The target was a bacterial DUF2442 domain-containing protein, possibly represented here by a single domain. Its site comprised a helix and the loop following it, a strand segment leading into another helix, and a nearby acidic loop.

Target sequence: MDRATPLIRSVATPAHARVSIDASDGNRYEADLSSLSAVYCFPPDAAEWSRVSIDSDGLALVWASGFEVHVDQIIGLATRAEPIASRMVRS

Starting antibody Fv: VH: EVQLVESGGGLIQPGGSLRLSCVVSGFTLRYTYMSWIRQAPGKGLEWVSVILLRGTTFYADSVKGRFTISRDSSQNTLYLQMNSLRAEDTAVYYCARNSENGAAWGQGTLVTVSS VL: DIQMTQSPSPLSASVGDRVTITCQASQDIYKQLNWYQQKPGKAPKLLIHDASTLQAGVPSRFSGSGSGTDFTFTISSLQPEDIATYYCQQKFKLPLTFGGGTKVEIK

A model of the two together, with the target as the first chain:
């Protein structure tokens, strides 16, 4: 039984090799991606790290260097996951 | 256990074509960088091509326009289509997979381009 | 493209010698450099990633250092099983490039 892969709605880079994403599943994930430094083209410092974008499909983060990380990898490496606060849309 | 098994090498005449395959097995890795690297007999390592997580491809200048890297994600198989082969393409071709655990290489498949 | 210049090539040394191989990049690659060992008839084996981090199971006599453009690979006491060709590879920018290799032989 397959589950839909969550989409990345927003990203922040609080420190080199770290990301915080808001995902379509209603959760915020904070992840330490430093273990991926063994992969090709890993951005080497905080300045290059902050220059991240979300892929057009919302499935990956991409850097100009060519480094990419899929949302499933981010979730699997997350050190923290918590619900995004919800609120009444109407009064 | 991760294994990479190349196949499709052989003897071909200049101007000919070959398709190399690399079957990856082990537990499922959702997304990895996949590469071809070659080594001419008695020579060093030369990177040939890479396919990135989203399917973007890059090639060494020496093969650009003649070789095409591709992937069938449903079968965990990487391909290298080699067209307009030349004598200088003679080499052992390795596939390699890069992930958070570093690089894993296959044992290679020999391509010989000779009249 | 980033050119990787590796020296010496070849290298002859005695068992027990300290062996040093250098690798120079044509531009700053930070610490984005791997070292591989290749024995005859075998695929290359990754020994060191990120210039200085040893792969699991790699003997401690192997080490790497450097950043920027100048990198060093050292075998502190050469063993007979260390006869191989050693390659550096930059992983900072595509196309990925290797040094020319250093064949280490016992004299």
């Amino acid at each position: 039984m397959d589950r839909a892969t969550p989409l990345i709605r927003s990203v922040a880079t609080p420190a080199h090799a770290r990301v915080s994403i808001d995902a379509s599943d209603g959760n915020r994930y904070e992840a330490d991606l430093s273990s991926l430094s063994a992969v090709y083209c890993f951005p080497p410092d905080a300045a290059e790290w902050s220059r991240v974008s979300i892929d057009s499909d919302g499935l990956a983060l991409v850097w100009a260097s060519g480094f990419e990380v899929h949302v499933d990898q981010i979730i699997g490496l997350a050190t923290r996951a918590e619900p995004i606060a919800s609120r009444m849309v109407r009064s | 256990e991760v294994q990479l098994v190349e196949s499709g090498g052989g003897l071909i005449q200049p101007g000919g074509s070959l398709r190399l395959s690399c079957v990856v097995s082990g537990f499922t890795l959702r997304y990895t960088y996949m590469s071809w690297i070659r080594q001419a007999p008695g020579k060093g390592l030369e990177w040939v091509s890479v396919i990135l997580l989203r399917g973007t491809t890059f090639y060494a200048d020496s093969v650009k326009g003649r070789f095409t890297i591709s992937r069938d994600s449903s079968q965990n198989t990487l391909y290298l289509q080699m067209n307009s082969l030349r004598a200088e393409d003679t080499a052992v071709y390795y596939c390699a997979r890069n992930s958070e655990n570093g690089a894993a290489w296959g044992q290679g498949t020999l391509v010989t381009v000779s009249s | 493209d980033i050119q990787m210049t590796q020296s010496p090539s070849p290298l002859s040394a005695s068992v027990g010698d300290r062996v040093t191989i250098t690798c120079q990049a044509s531009q700053d690659i930070y610490k984005q450099l791997n070292w591989y060992q290749q024995k005859p008839g075998k695929a290359p084996k990754l020994l060191i990633h990120d210039a200085s981090t040893l792969q699991a199971g790699v003997p401690s006599r192997f080490s790497g250092s450097g950043s920027g453009t100048d990198f060093t690979f050292t075998i502190s006491s050469l063993q007979p099983e260390d006869i191989a060709t050693y390659y550096c590879q930059q992983k900072f920018k595509l196309p990925l490039t290797f040094g020319g290799g250093t064949k280490v032989e016992i004299k």

Everything concluded here about structure and binding came from computational prediction, not measurement. Residues are numbered sequentially along each chain; binder residues carry the prefix VH or VL, and unprefixed residues belong to the target. Each design was made from, and compared with, the best so far, termed the template.

The first design carried VH Y33E in CDR-H1, where the tyrosine lay against V39, Y40 and F67 and hydrogen-bonded to the backbone of G66 and E68. Computationally, this binder bound less favorably than the template. It could not be placed reliably on the target, so its contacts were unknown. A charged glutamate was presumably a poor substitute for a ring among nonpolar and aromatic neighbors.

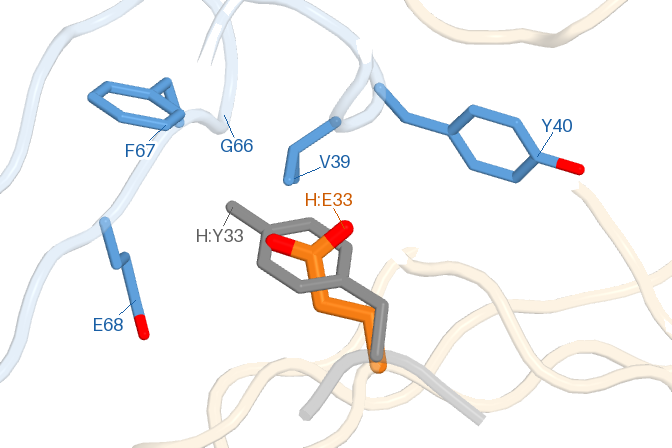
VH Y33E beside V39, Y40, G66, F67 and E68, with the old side chain gray, the new one orange and target residues blue. Each close-up shows one of several predicted models, with close polar atoms joined by dashes; a bond that most other predictions lack is treated as absent in the text.

VL K91I replaced a CDR-L3 lysine that hydrogen-bonded to the backbone of S37 and A38, contacted Y40 and shared a main-chain hydrogen bond with C41. The design was predicted to be a far better binder and became the template. Isoleucine kept the C41 bond and rested against both A38 and Y40, suggesting that nonpolar packing suited this patch better than a charged hydrogen-bond donor.

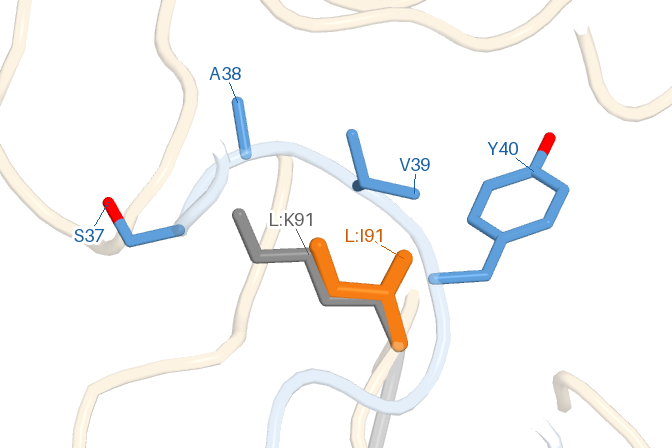
VL K91I with S37, A38, V39 and Y40.

The adjacent mutation VL F92I removed a ring that leaned on P44. Modelled engagement with the target strengthened, and the mutation was carried forward. Isoleucine still met P44, while VL D50 gained packing against S37. The smaller side chain may have let VL settle more closely.

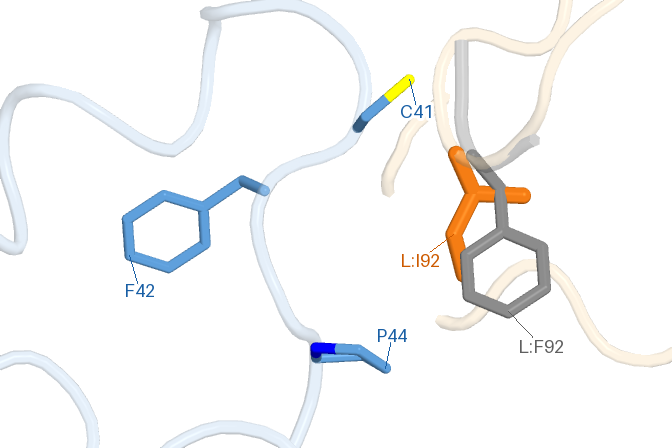
VL F92I with C41, F42 and P44.

In CDR-H3, VH S99D altered a serine that only grazed A38 and V39. According to the model, affinity probably did not change, and the template was kept. Aspartate was equally peripheral, and the loss of contact between VH V50 and Y40 had no evident cost.

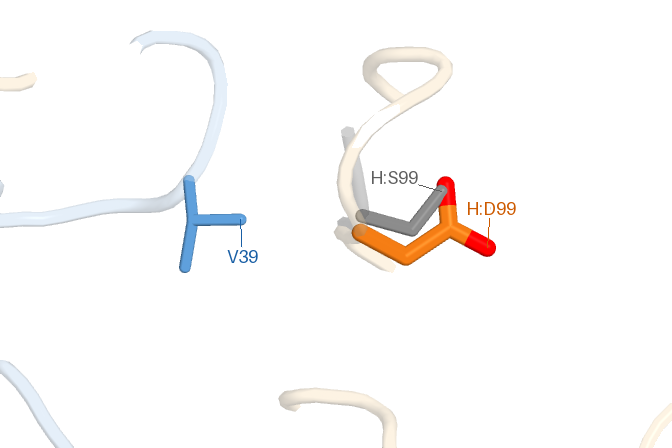
VH S99D near V39.

VH N98Y, also in CDR-H3, replaced an asparagine that contacted V39 and Y40 and hydrogen-bonded to the backbone of A38 and Y40. Estimated affinity was higher, and this design became the template. Tyrosine gave up those bonds but still packed against V39 and Y40, perhaps more fully with its broad ring. Elsewhere, VH Y33 traded its G66 hydrogen bond for one to Q73, the VH M34 backbone bonded to Y40, and VH E100 shifted from L36 to S35. These adjustments may also have contributed.

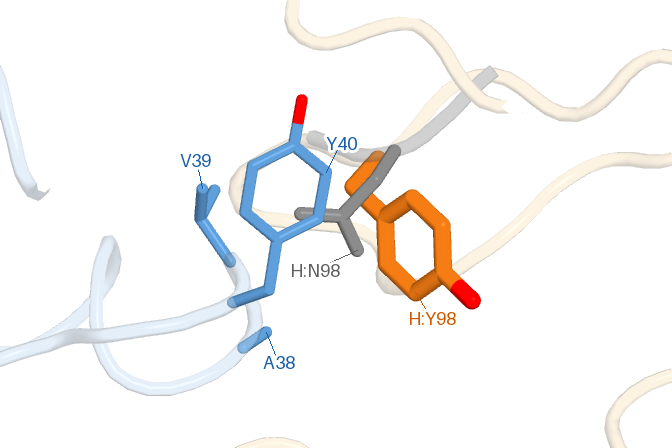
VH N98Y with A38, V39 and Y40.

VL I91S put a small polar residue where isoleucine touched A38 and Y40. Computed binding was far less favorable, and the mutation was discarded. Serine retained only the main-chain bond to C41. Although VH S35 gained contacts with Y40 and VL Q32 with F42, the bonds from VH Y33 to Q73 and VH M34 to Y40 disappeared. Serine probably left the space beside Y40 underfilled.

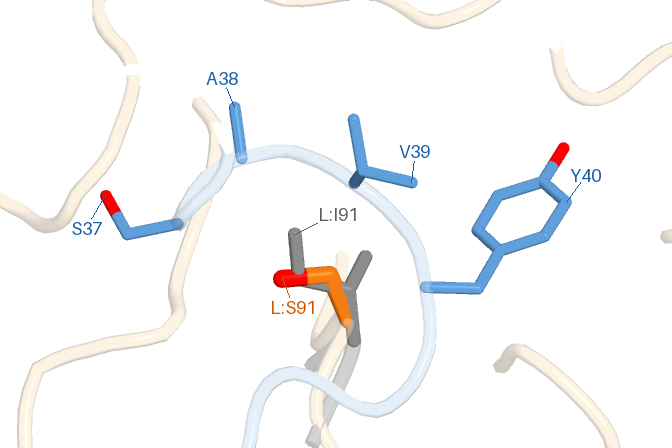
VL I91S with S37, A38, V39 and Y40.

In CDR-H2, VH R54K changed an arginine that formed a salt bridge with D55, lay against D55 and E68, and bonded to E68 through its backbone. Predicted engagement held steady, leaving the template in place. Lysine preserved these interactions and added contact with A60 and a salt bridge to D57. Either cation apparently suited this acidic patch.

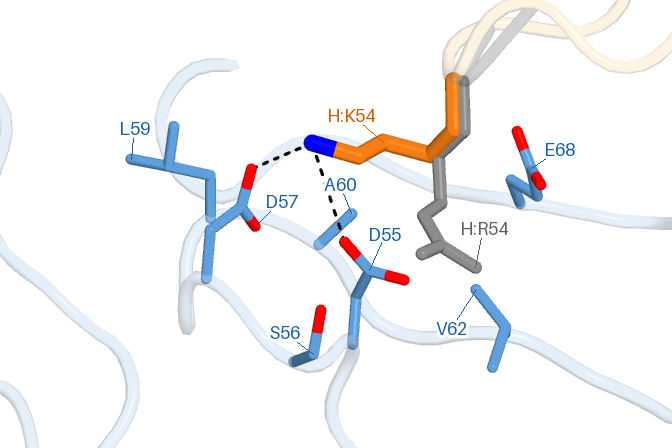
VH R54K with D55, D57, A60, V62 and E68.

VL I91V shortened the side chain contacting A38 and Y40 by one carbon. The model indicated a large drop in affinity, so isoleucine stayed. Like serine, valine kept the C41 bond but lost the packing, and the same VH bonds to Q73 and Y40 vanished. Nonpolar character alone thus seemed insufficient without adequate reach.

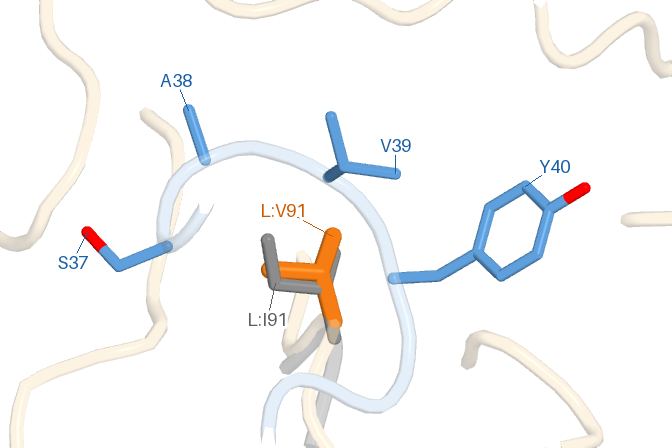
VL I91V with S37, A38, V39 and Y40.

VH L52K introduced a charge at a CDR-H2 leucine resting on G66 and E68. Affinity was estimated to be close to that of the template, which was retained. Lysine hydrogen-bonded to the G66 backbone and lay along E68 without forming a salt bridge, apparently an even exchange.

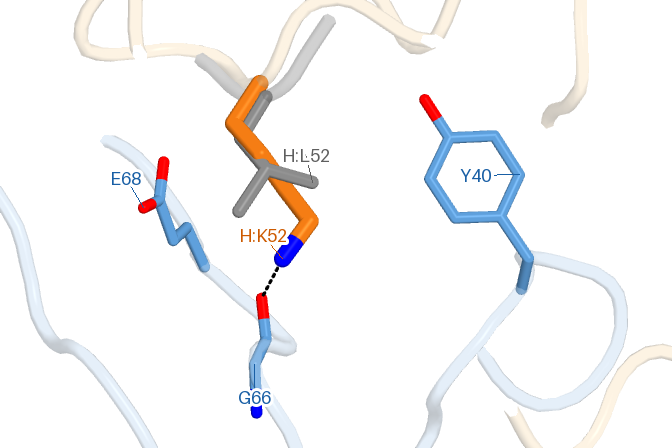
VH L52K with Y40, G66 and E68.

VH Y98H substituted a smaller, more polar ring for the tyrosine covering V39 and Y40. In the computation, this design bound far less favorably and was set aside. Histidine contacted and hydrogen-bonded to Y40 but missed V39, and the bonds from VH Y33 to Q73 and VH M34 to Y40 were lost. Together with the asparagine result, this suggested that bulk mattered more here than direct hydrogen bonding.

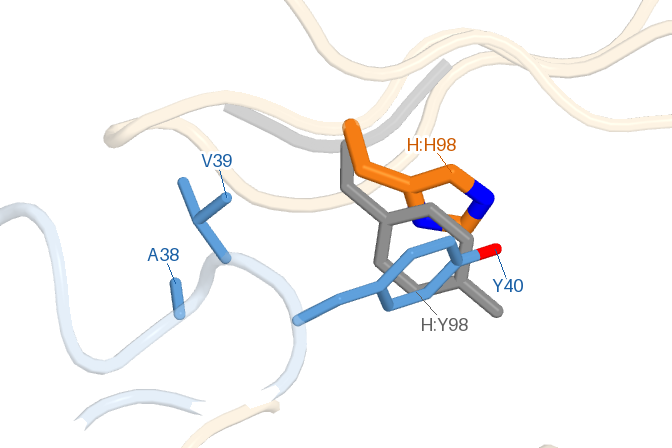
VH Y98H with A38, V39 and Y40.

VH S99D was then tested beside VH Y98, with the serine still only brushing A38 and V39. It was again predicted to be neutral and was not adopted. Aspartate remained marginal, and new contacts from VH R54 to V62 and E68 brought no apparent benefit.

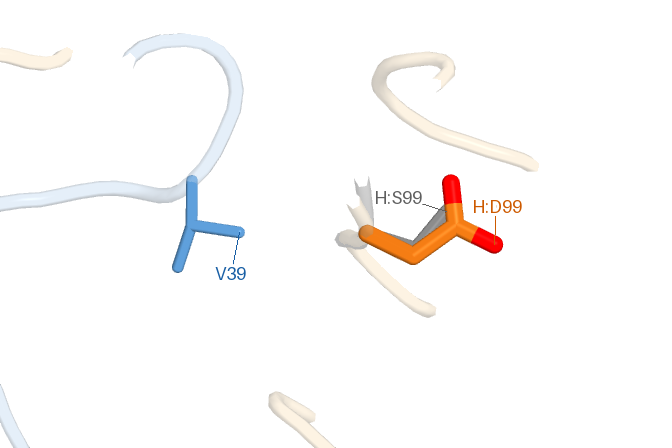
VH S99D next to V39.

In CDR-H1, VH Y31F removed the hydroxyl of a tyrosine that sat against H70 and hydrogen-bonded to D72. Modelled engagement remained about level, and the template stood. Phenylalanine packed against D72 and Q73 instead, and VH R54 gained a salt bridge to E68, possibly offsetting the lost contacts.

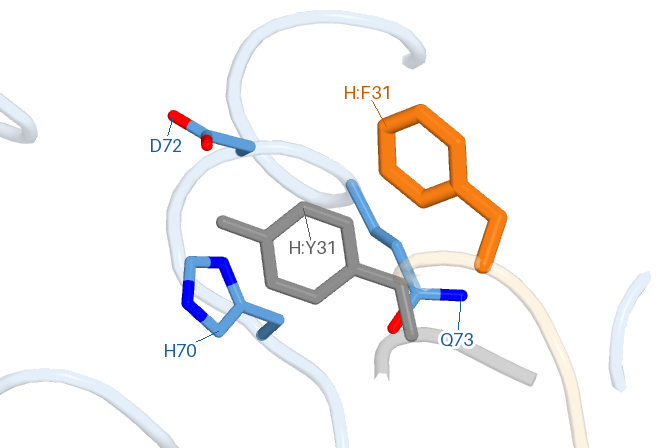
VH Y31F with H70, D72 and Q73.

VL Y30N replaced a CDR-L1 tyrosine that touched P44 and hydrogen-bonded to D45. Per the model, affinity was probably unaltered, and tyrosine was kept. Asparagine still touched P44 and bonded to its backbone, which may have compensated for losing D45.

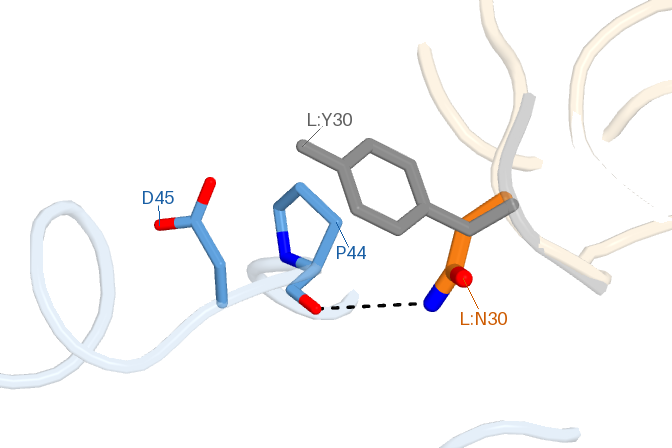
VL Y30N with P44 and D45.

VH M34V changed a CDR-H1 residue whose backbone hydrogen-bonded to Y40. Estimated affinity was lower than the template's, and the mutation was dropped. Valine scarcely reached Y40, VH Y98 lost V39, and VH Y33 lost its bond to Q73. Because the original contact used the main chain, the effect was probably indirect, with the branched side chain shifting the loop.

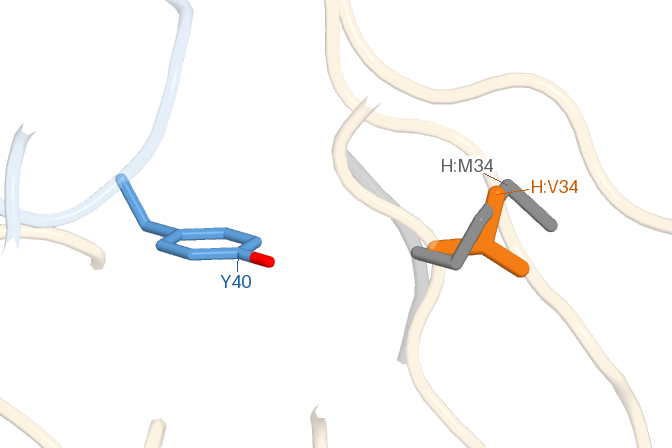
VH M34V near Y40.

In CDR-H2, VH L53D replaced a leucine that packed against E68 and V69 and bonded to E68 through its backbone. Computed binding was far less favorable, and the template was unchanged. Aspartate kept only the backbone bond. Lost packing, combined with a negative charge beside E68, was a plausible cause.

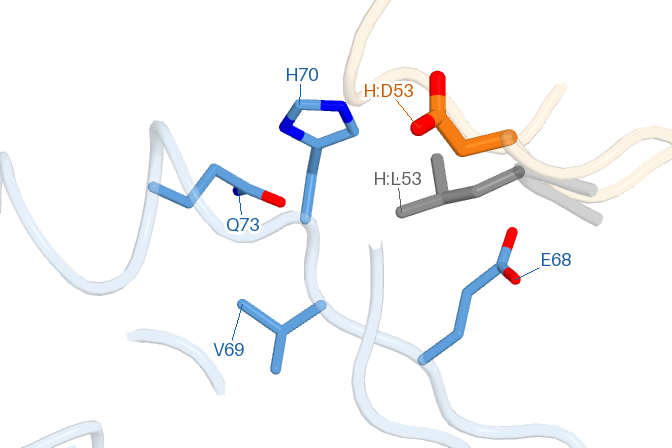
VH L53D with E68, V69, H70 and Q73.

VL Y30D placed aspartate where tyrosine met P44 and D45. It was predicted to be a far worse binder and was rejected. Contact with P44 persisted, but the D45 bond was lost, as were those from VH Y33 to Q73 and VH M34 to Y40. Since the similarly sized asparagine was tolerated, repulsion from D45 was a likely explanation.

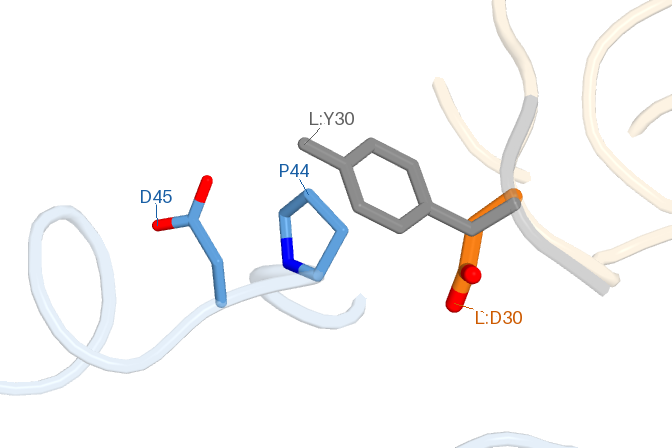
VL Y30D with P44 and D45.

VH L53Q exchanged the leucine lying on E68 and V69 for a neutral amide. Predicted engagement stayed about the same, and leucine was retained. Glutamine lost the packing but kept the backbone bond and added a hydrogen bond to Q73. The aspartate penalty therefore probably reflected its charge or its lack of a compensating contact.

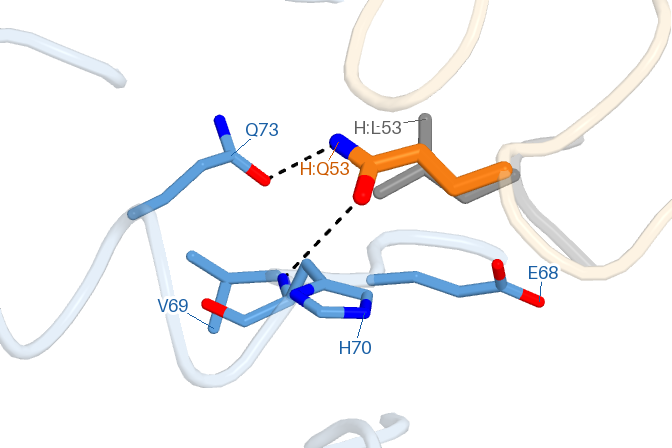
VH L53Q with E68, V69, H70 and Q73.

The best design overall combined VL K91I, VL F92I and VH N98Y. It was predicted to bind far better than the starting Fv, with a confidently modelled interface.

Final sequence: VH: EVQLVESGGGLIQPGGSLRLSCVVSGFTLRYTYMSWIRQAPGKGLEWVSVILLRGTTFYADSVKGRFTISRDSSQNTLYLQMNSLRAEDTAVYYCARYSENGAAWGQGTLVTVSS VL: DIQMTQSPSPLSASVGDRVTITCQASQDIYKQLNWYQQKPGKAPKLLIHDASTLQAGVPSRFSGSGSGTDFTFTISSLQPEDIATYYCQQIIKLPLTFGGGTKVEIK

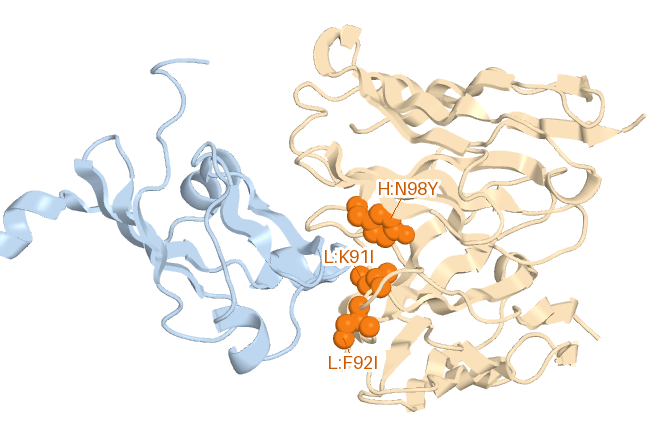
The final complex, with the target pale blue, the binder pale orange and side chains differing from the start as orange spheres.

Taken together, the predictions favored close packing around A38, V39 and Y40, supplied by a nonpolar side chain with isoleucine's reach at VL 91 and by large aromatic rings, here tyrosines, at VH 33 and VH 98. They also preferred methionine to valine at VH 34, and isoleucine to phenylalanine at VL 92 against P44. The surrounding positions were more permissive: arginine or lysine served at VH 54 opposite D55, either aromatic tested at VH 31, leucine or lysine at VH 52, and neutral amides as well as the original residues at VH 53 and VL 30. The predictions disfavored smaller side chains at VL 91 and VH 98, glutamate at VH 33, and aspartate near E68 or D45, although aspartate was tolerated at the barely engaged VH 99.